A phenylalanine on one of the target's helices stands out at this site, with side chains from a strand and two helices of the starting binder gathered around it. The target is an AraC family transcriptional regulator from Bacillota, possibly a single domain of it, and the binder is an 84-residue miniprotein.

Target sequence: MLKSMNEALDYIEAHLDGEIDNKELERITGTSIYHIRRMFSFLSGMSLGEYIRNRKLSNATFDLQHEGMNVTETAFKYGYESVDGFSRAFREWSGINPSEVKKNNMLKAFPKLSFQLKIQV

Starting binder: MKLEIETSQGRTINFEKIREQLQKLDSKEEILDFFVIMAMILIEDPDEVKKEEMKMEEIVEDDDIDVETLRKIVIEVLKKIAAQ

The predicted pose of the binder on its target:
Amino acid sequence: MLKSMNEALDYIEAHLDGEIDNKELERITGTSIYHIRRMFSFLSGMSLGEYIRNRKLSNATFDLQHEGMNVTETAFKYGYESVDGFSRAFREWSGINPSEVKKNNMLKAFPKLSFQLKIQV
Amino acid sequence: MKLEIETSQGRTINFEKIREQLQKLDSKEEILDFFVIMAMILIEDPDEVKKEEMKMEEIVEDDDIDVETLRKIVIEVLKKIAAQ
Repeated sequence: MLKSMNEALDYIEAHLDGEIDNKELERITGTSIYHIRRMFSFLSGMSLGEYIRNRKLSNATFDLQHEGMNVTETAFKYGYESVDGFSRAFREWSGINPSEVKKNNMLKAFPKLSFQLKIQV
Repeated sequence: MKLEIETSQGRTINFEKIREQLQKLDSKEEILDFFVIMAMILIEDPDEVKKEEMKMEEIVEDDDIDVETLRKIVIEVLKKIAAQ
């Protein structure tokens, strides 16, 4: 099951700039979204929603710093319905406004998770 | 035997962490749900997961088994599963 959970995390990563479909997560793992969320919370110590948000904001930082994207383009790329909503979430996560990323050469990151099972005899 | 599940961010889950999680659960329903989650993590065959779930459901339905006893049973069953 951890292998398919890691595949689900790969799917999430590939779709941070689009729609993450719960039915696709269920197909990848062979279990319900309810169980996926519970497994993820226990394994990682955070909710799946919080993880996805942190990954989006982490990628947004890179886009703002390196890709020359403006704040509006970045907000909508990661599925925010407004620039104000994105800016508030970004400031809460990073401590600065999105417009300040280039000025401060800011590189806050939240890395992708993976899981590994080890059993020692 | 030692069971460890590691994350790429350095979090480690062993039987002490599993015991800690069980102590936070105050109902048989919550404990059964956690057992099923751990069985899915440890067992690759979905049919074997269902067999373990059904056996645990019978134990949960026994009114003579209280929550504390159920926590102990879950730990011992998970240890047997991990040893296979």

All structures and binding changes described here are a computational model's predictions, not observations. Each candidate makes one or two replacements in the template, meaning the best binder so far, and is compared with it.

Q: The binder's Lys2 and Glu4, in its first strand, form backbone hydrogen bonds with the target's Gln120 and Lys118. What do K2Y and E4Q do?

A: By the model, binding is about as likely as before, so the template stays. Both bonds persist, as expected for links that need no side chain, and Tyr2 also leans on Gln120 without evident benefit.

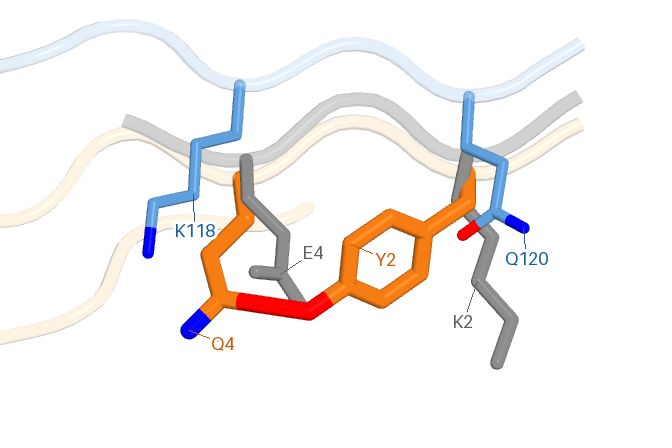
K2Y and E4Q beside the target's Lys118 and Gln120, with old side chains gray, new ones orange and target residues blue. Throughout, dashed lines are the polar contacts of just the one model drawn; a bond that most other predictions lack is treated as absent in the text.

Q: Binder Leu25, in a loop, has no lasting target contact, while Phe34, in the second helix, rests on the target's Phe42. What follows from L25Y with F34L?

A: The model finds this candidate more likely to bind, and it becomes the template. Leu34 still meets Phe42, and Tyr25 grazes the target's Arg38. Leucine may fit more easily against the ring, but neither replacement can be credited alone.

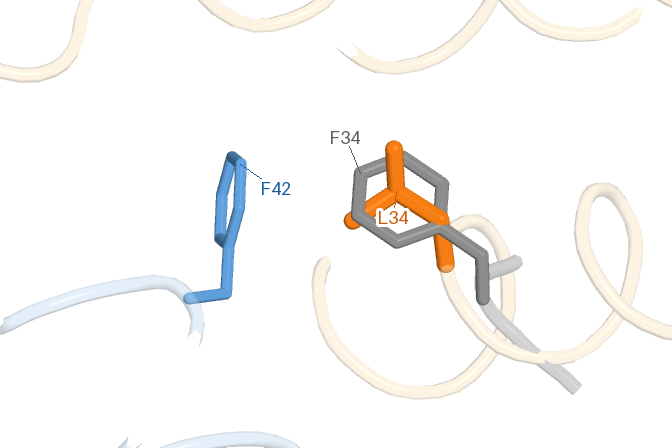
F34L next to the target's Phe42.

Q: Ile13, in the binder's second strand, lies against the target's Phe42 and Leu43. How does I13V fare?

A: Binding becomes more likely in the model, and Val13 is carried forward. It keeps both partners, while binder Tyr25 gains a hydrogen bond to target Arg38 and binder Asp33 settles against target Tyr34. The smaller side chain may let the surrounding interface seat itself better.

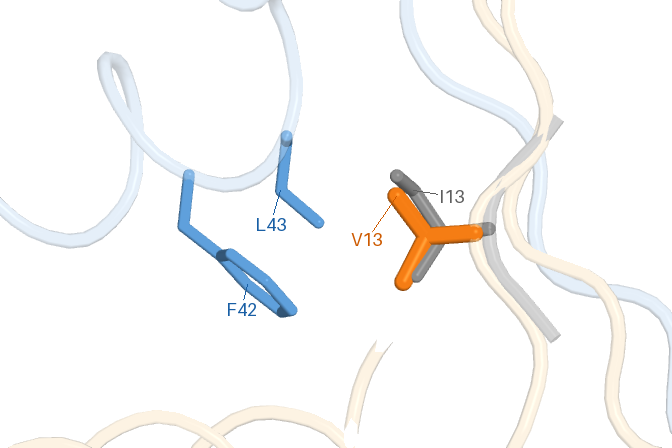
I13V with the target's Phe42 and Leu43.

Q: Ile41, in the binder's second helix, sits among the target's Leu2, Met39 and Leu43. What about I41L?

A: This candidate is far less likely to bind, by the model, and is dropped. Leu41 keeps those neighbors and even reaches the target's Met1, so the contacts do not explain the loss. Shape may matter, since leucine branches farther from the backbone than isoleucine.

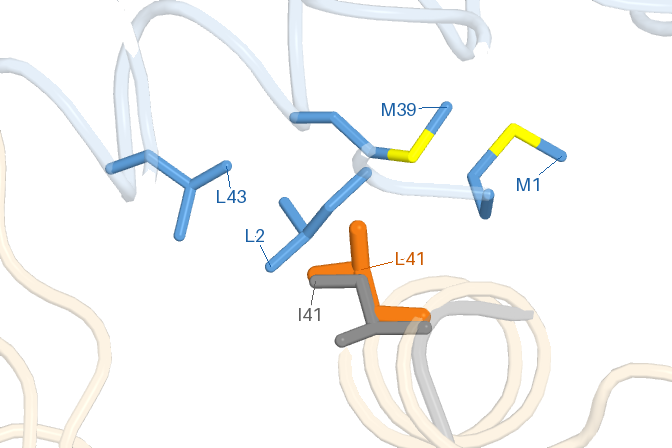
I41L among the target's Met1, Leu2, Met39 and Leu43.

Q: Binder Glu6 pairs its backbone with target Gln116 and forms a salt bridge with target Lys118. What if E6Q accompanies I41L at that same hydrophobic patch?

A: Again the model makes binding far less likely, and the template stands. Gln6 keeps the backbone bond but loses Lys118, while Leu41 trades the target's Leu2 for its Met1. I41L alone causes a large loss, so E6Q need not be responsible.

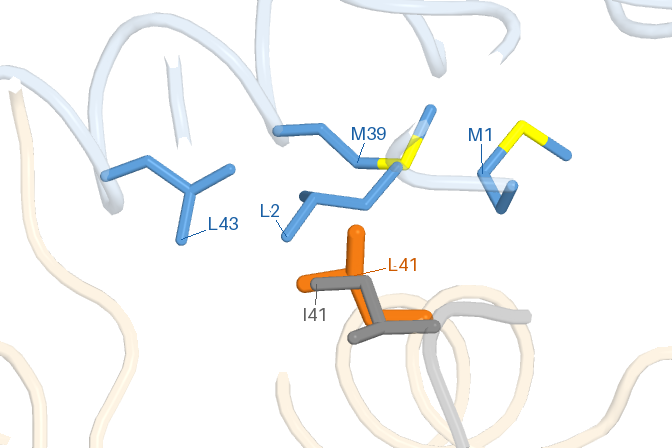
I41L in this candidate, with the target's Met1, Leu2, Met39 and Leu43.

Q: What does E6Y do by itself, replacing the binder glutamate that lies along target Lys118 and pairs with its charge?

A: The predicted chance of binding hardly moves, and Glu6 stays. Tyr6 retains the backbone bond to target Gln116 and rests against Lys118. The salt bridge appears dispensable, or else the ring's packing makes up for it.

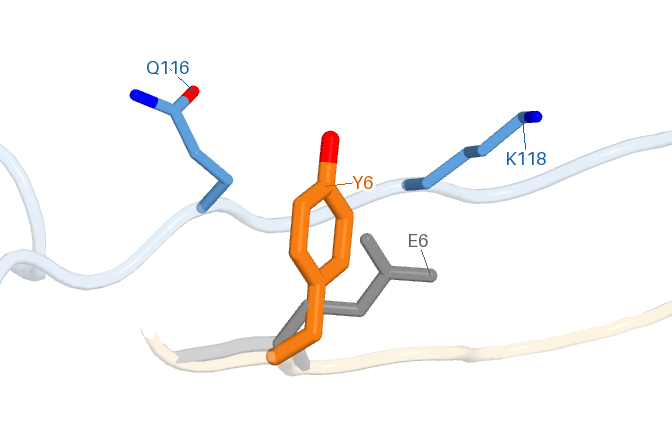
E6Y alongside the target's Gln116 and Lys118.

Q: Gln9, in a binder loop, touches the target's Phe110 and Leu113 and bonds to its Pro111 backbone. How does Q9D do together with I41V, at the position facing target Leu2, Met39 and Leu43?

A: The pair is more likely to bind, by the model, and both replacements enter the template. Asp9 touches only Leu113, Val41 keeps isoleucine's partners, and binder Thr7 gains a hydrogen bond to the Leu43 backbone. Valine branches close to the backbone, as isoleucine does, which may suit this patch better than leucine's shape. Its share of the gain is unknown.

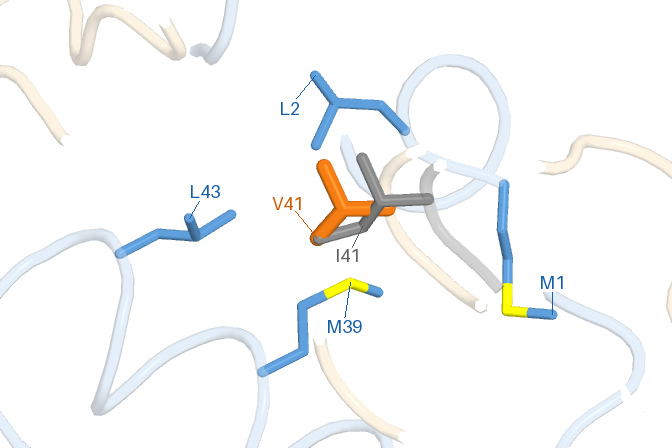
I41V facing the target's Met1, Leu2, Met39 and Leu43.

Q: Besides that bond, binder Thr7 touches target Leu113 and Phe115. Binder Met40, in the second helix, contacts the target's Met1, Thr31, His35 and Met39. What comes of T7I with M40Q?

A: Modelled binding becomes far less likely, and neither is kept. Ile7 cannot form threonine's hydrogen bond and touches only Phe115. Gln40 bonds to Thr31 but loses His35 and a backbone bond to the target's Met1. Either set of losses could be responsible.

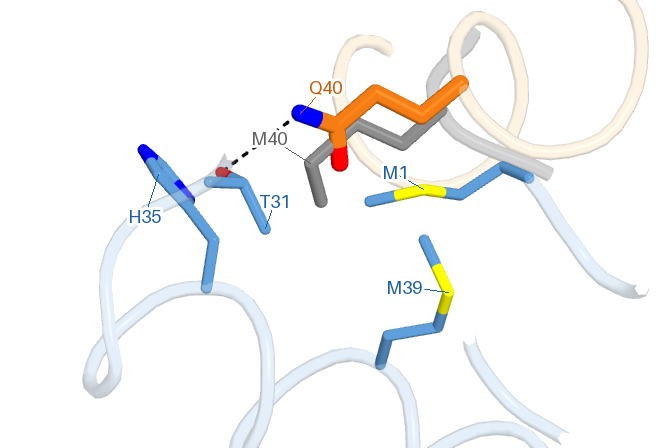
M40Q with the target's Met1, Thr31, His35 and Met39.

Q: Ile37, in the binder's second helix, covers the target's Arg38, Met39 and Phe42. What happens when I37E joins T7V, which removes the hydroxyl bonded to target Leu43?

A: The model sees little difference, leaving the template as it is. Val7 loses that bond but keeps target Leu113 and Phe115. Glu37 leaves Phe42, bonds to target His35 and forms a salt bridge with Arg38, while binder Asp33 loses its own. Gains and losses may cancel.

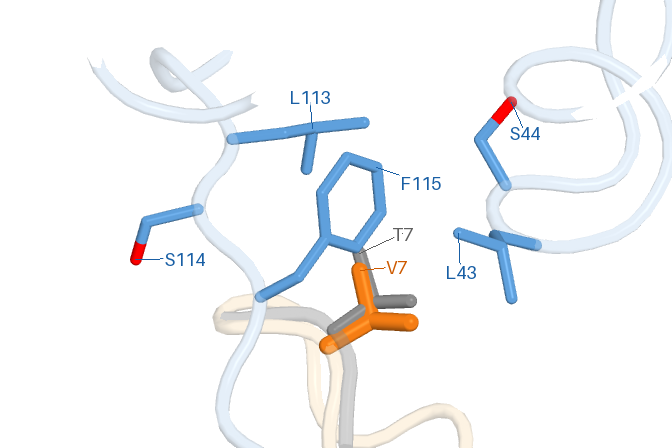
T7V near the target's Leu43, Ser44, Leu113, Ser114 and Phe115.

Q: The binder's own Met1 rests on the target's Ile119. What is the effect of M1S?

A: By the model, the candidate is less likely to bind, so methionine stays. Ser1 merely brushes the target's Gln120 and Val121, and binder Leu3 also loses Ile119. A long nonpolar side chain probably helps hold this end of the strand against the target.

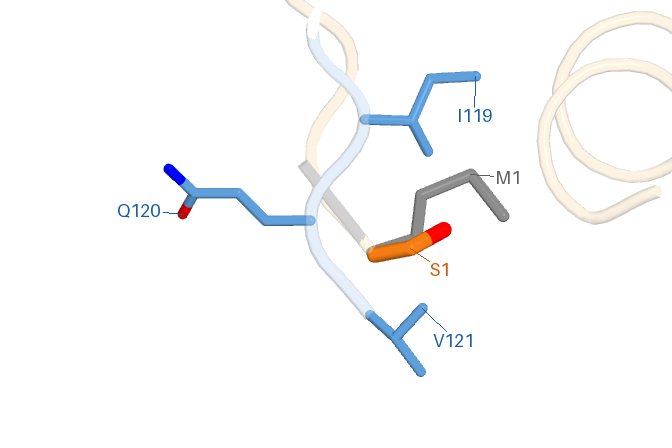
M1S beside the target's Ile119, Gln120 and Val121.

Q: Binder Asp33 has a hydrogen bond to target Tyr34 and a salt bridge to target Arg38, while binder Glu6 bridges to target Lys118. How do E6L and D33E fare together?

A: Binding is predicted to be about equally likely, and the template is unchanged. Both salt bridges disappear, though Leu6 lies against Lys118 and Glu33 against Tyr34. Such charge pairs may add little where water competes for them.

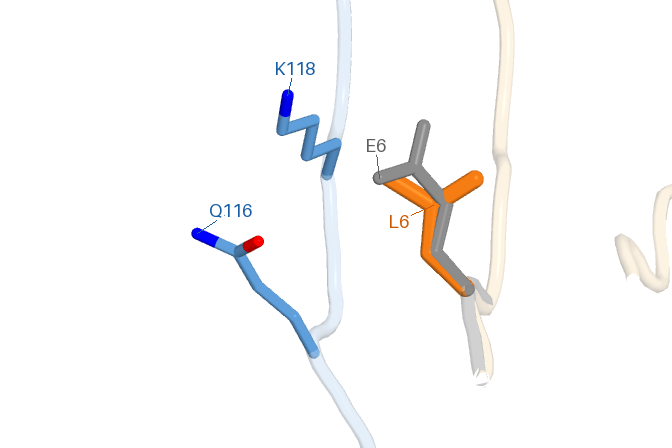
E6L with the target's Gln116 and Lys118.

Q: What about combining M1S and T7V, at the binder positions that touch target Ile119 and bond to target Leu43?

A: The model rates this candidate far less likely to bind, and it is set aside. Ser1 only skims the target's Ile119 and Gln120, and Val7 retains just Phe115. The loss exceeds that of M1S alone, suggesting that threonine matters more once the strand's other end is loosened.

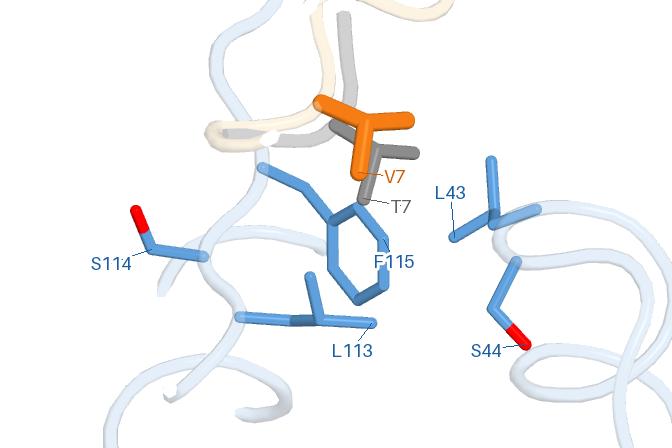
T7V in this candidate, near the target's Leu43, Ser44, Leu113, Ser114 and Phe115.

Q: Ile18, in the binder's first helix, touches target Phe42, and binder Met40 reaches target Met1, Thr31, His35 and Met39. What do I18V and M40E bring?

A: They make binding far less likely in the model, and neither is adopted. Val18 still meets Phe42, but Glu40 loses Thr31, His35 and the backbone bond to Met1. A charge among the target's methionines is a plausible cause, though M40E is not tested alone.

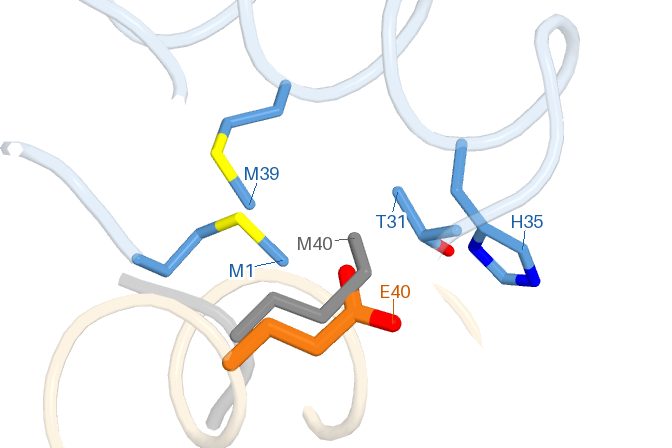
M40E among the target's Met1, Thr31, His35 and Met39.

Q: How does D33E behave alone, lengthening the binder aspartate that engages target Tyr34 and Arg38?

A: The modelled likelihood of binding holds roughly steady, and Asp33 remains. Glu33 makes the same hydrogen bond and salt bridge, so the position seems to have room for either acid.

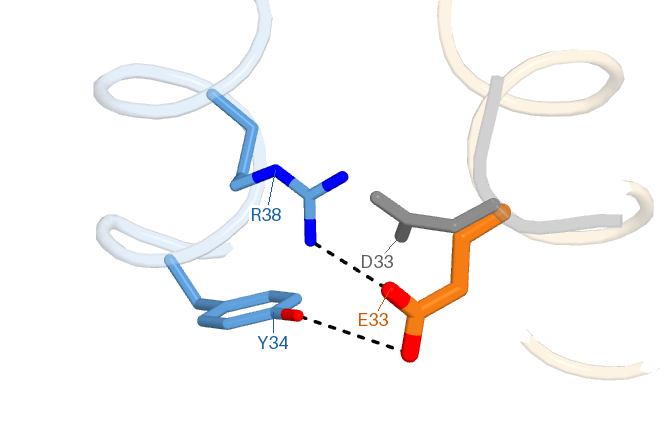
D33E next to the target's Tyr34 and Arg38.

Q: Binder Leu3 contacts target Ile119, and binder Ile18 contacts target Phe42. What results from L3V with I18V?

A: This candidate is about as likely to bind as the template, by the model, and does not replace it. Each valine keeps its partner, so smaller nonpolar residues seem adequate here. The tolerance of I18V also points toward M40E as the cause of the earlier loss.

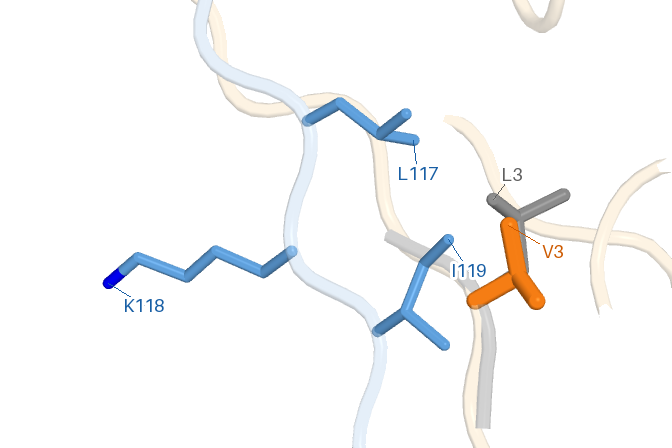
L3V beside the target's Leu117, Lys118 and Ile119.

Q: Binder Lys2 pairs its backbone with target Gln120, while binder Met40 nestles among target Met1, Thr31, His35 and Met39. Where do K2Q and M40F lead?

A: Binding is less likely, according to the model, and the template is retained. The backbone bonds survive, but Phe40 fits against only Thr31 and Met39. A rigid ring may follow this surface less well than flexible methionine, although K2Q could contribute.

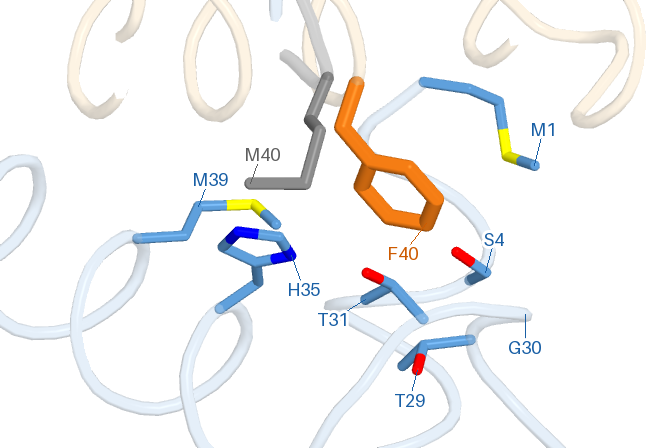
M40F with nearby target residues, including Met1, Thr31, His35 and Met39.

Q: Leu42, at the end of the binder's second helix, leans on the target's Leu117. What does L42M change?

A: The model judges the candidate less likely to bind, so leucine stays. Met42 scarcely reaches Leu117, and binder Met40 loses its backbone bond to the target's Met1. Leucine's branched shape may brace this end of the helix better.

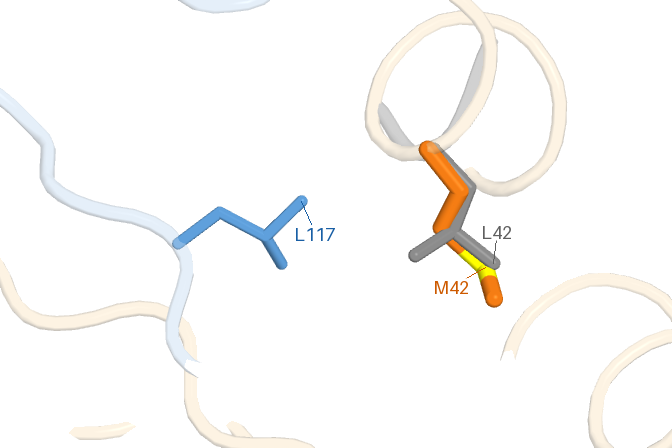
L42M near the target's Leu117.

The best design overall carries Q9D, I13V, L25Y, F34L and I41V. By the model it is far more likely to bind than the starting binder, and its interface is predicted with confidence.

Final binder: MKLEIETSDGRTVNFEKIREQLQKYDSKEEILDLFVIMAMVLIEDPDEVKKEEMKMEEIVEDDDIDVETLRKIVIEVLKKIAAQ

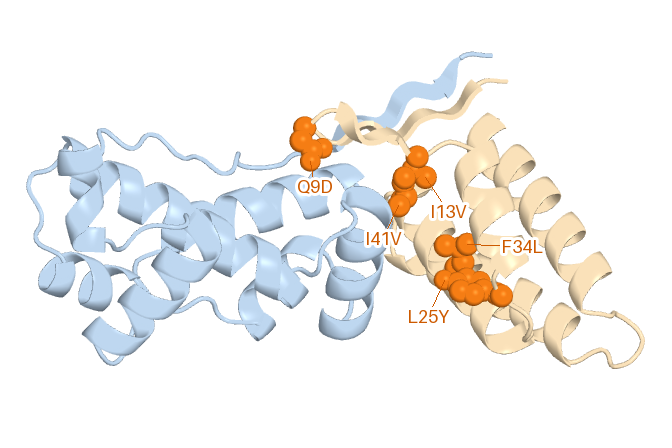
The whole final complex, with the target pale blue, the binder pale orange and side chains that differ from the start as orange spheres.

Q: What does this target want from a binder?

A: The predictions favor a strand that pairs its backbone with the target's Ser114 to Gln120. Binder positions 2, 4 and 6 tolerate the side chains tried, but position 1 prefers methionine to serine against target Ile119. Threonine is the safest choice at position 7, where it bonds to the target's backbone.

Around target Phe42 and Leu43, the model favors moderately sized nonpolar residues such as the binder's Val13 and Leu34. The end of the second helix appears especially selective: it does best with flexible methionine at 40, valine or isoleucine at 41, and leucine at 42. Leucine at 41 and methionine at 42 are best avoided, and probably glutamine, glutamate and phenylalanine at 40, each seen only alongside another replacement. Close nonpolar fit and intact backbone bonds seem to matter more to predicted binding than the salt bridges to the target's Arg38 and Lys118.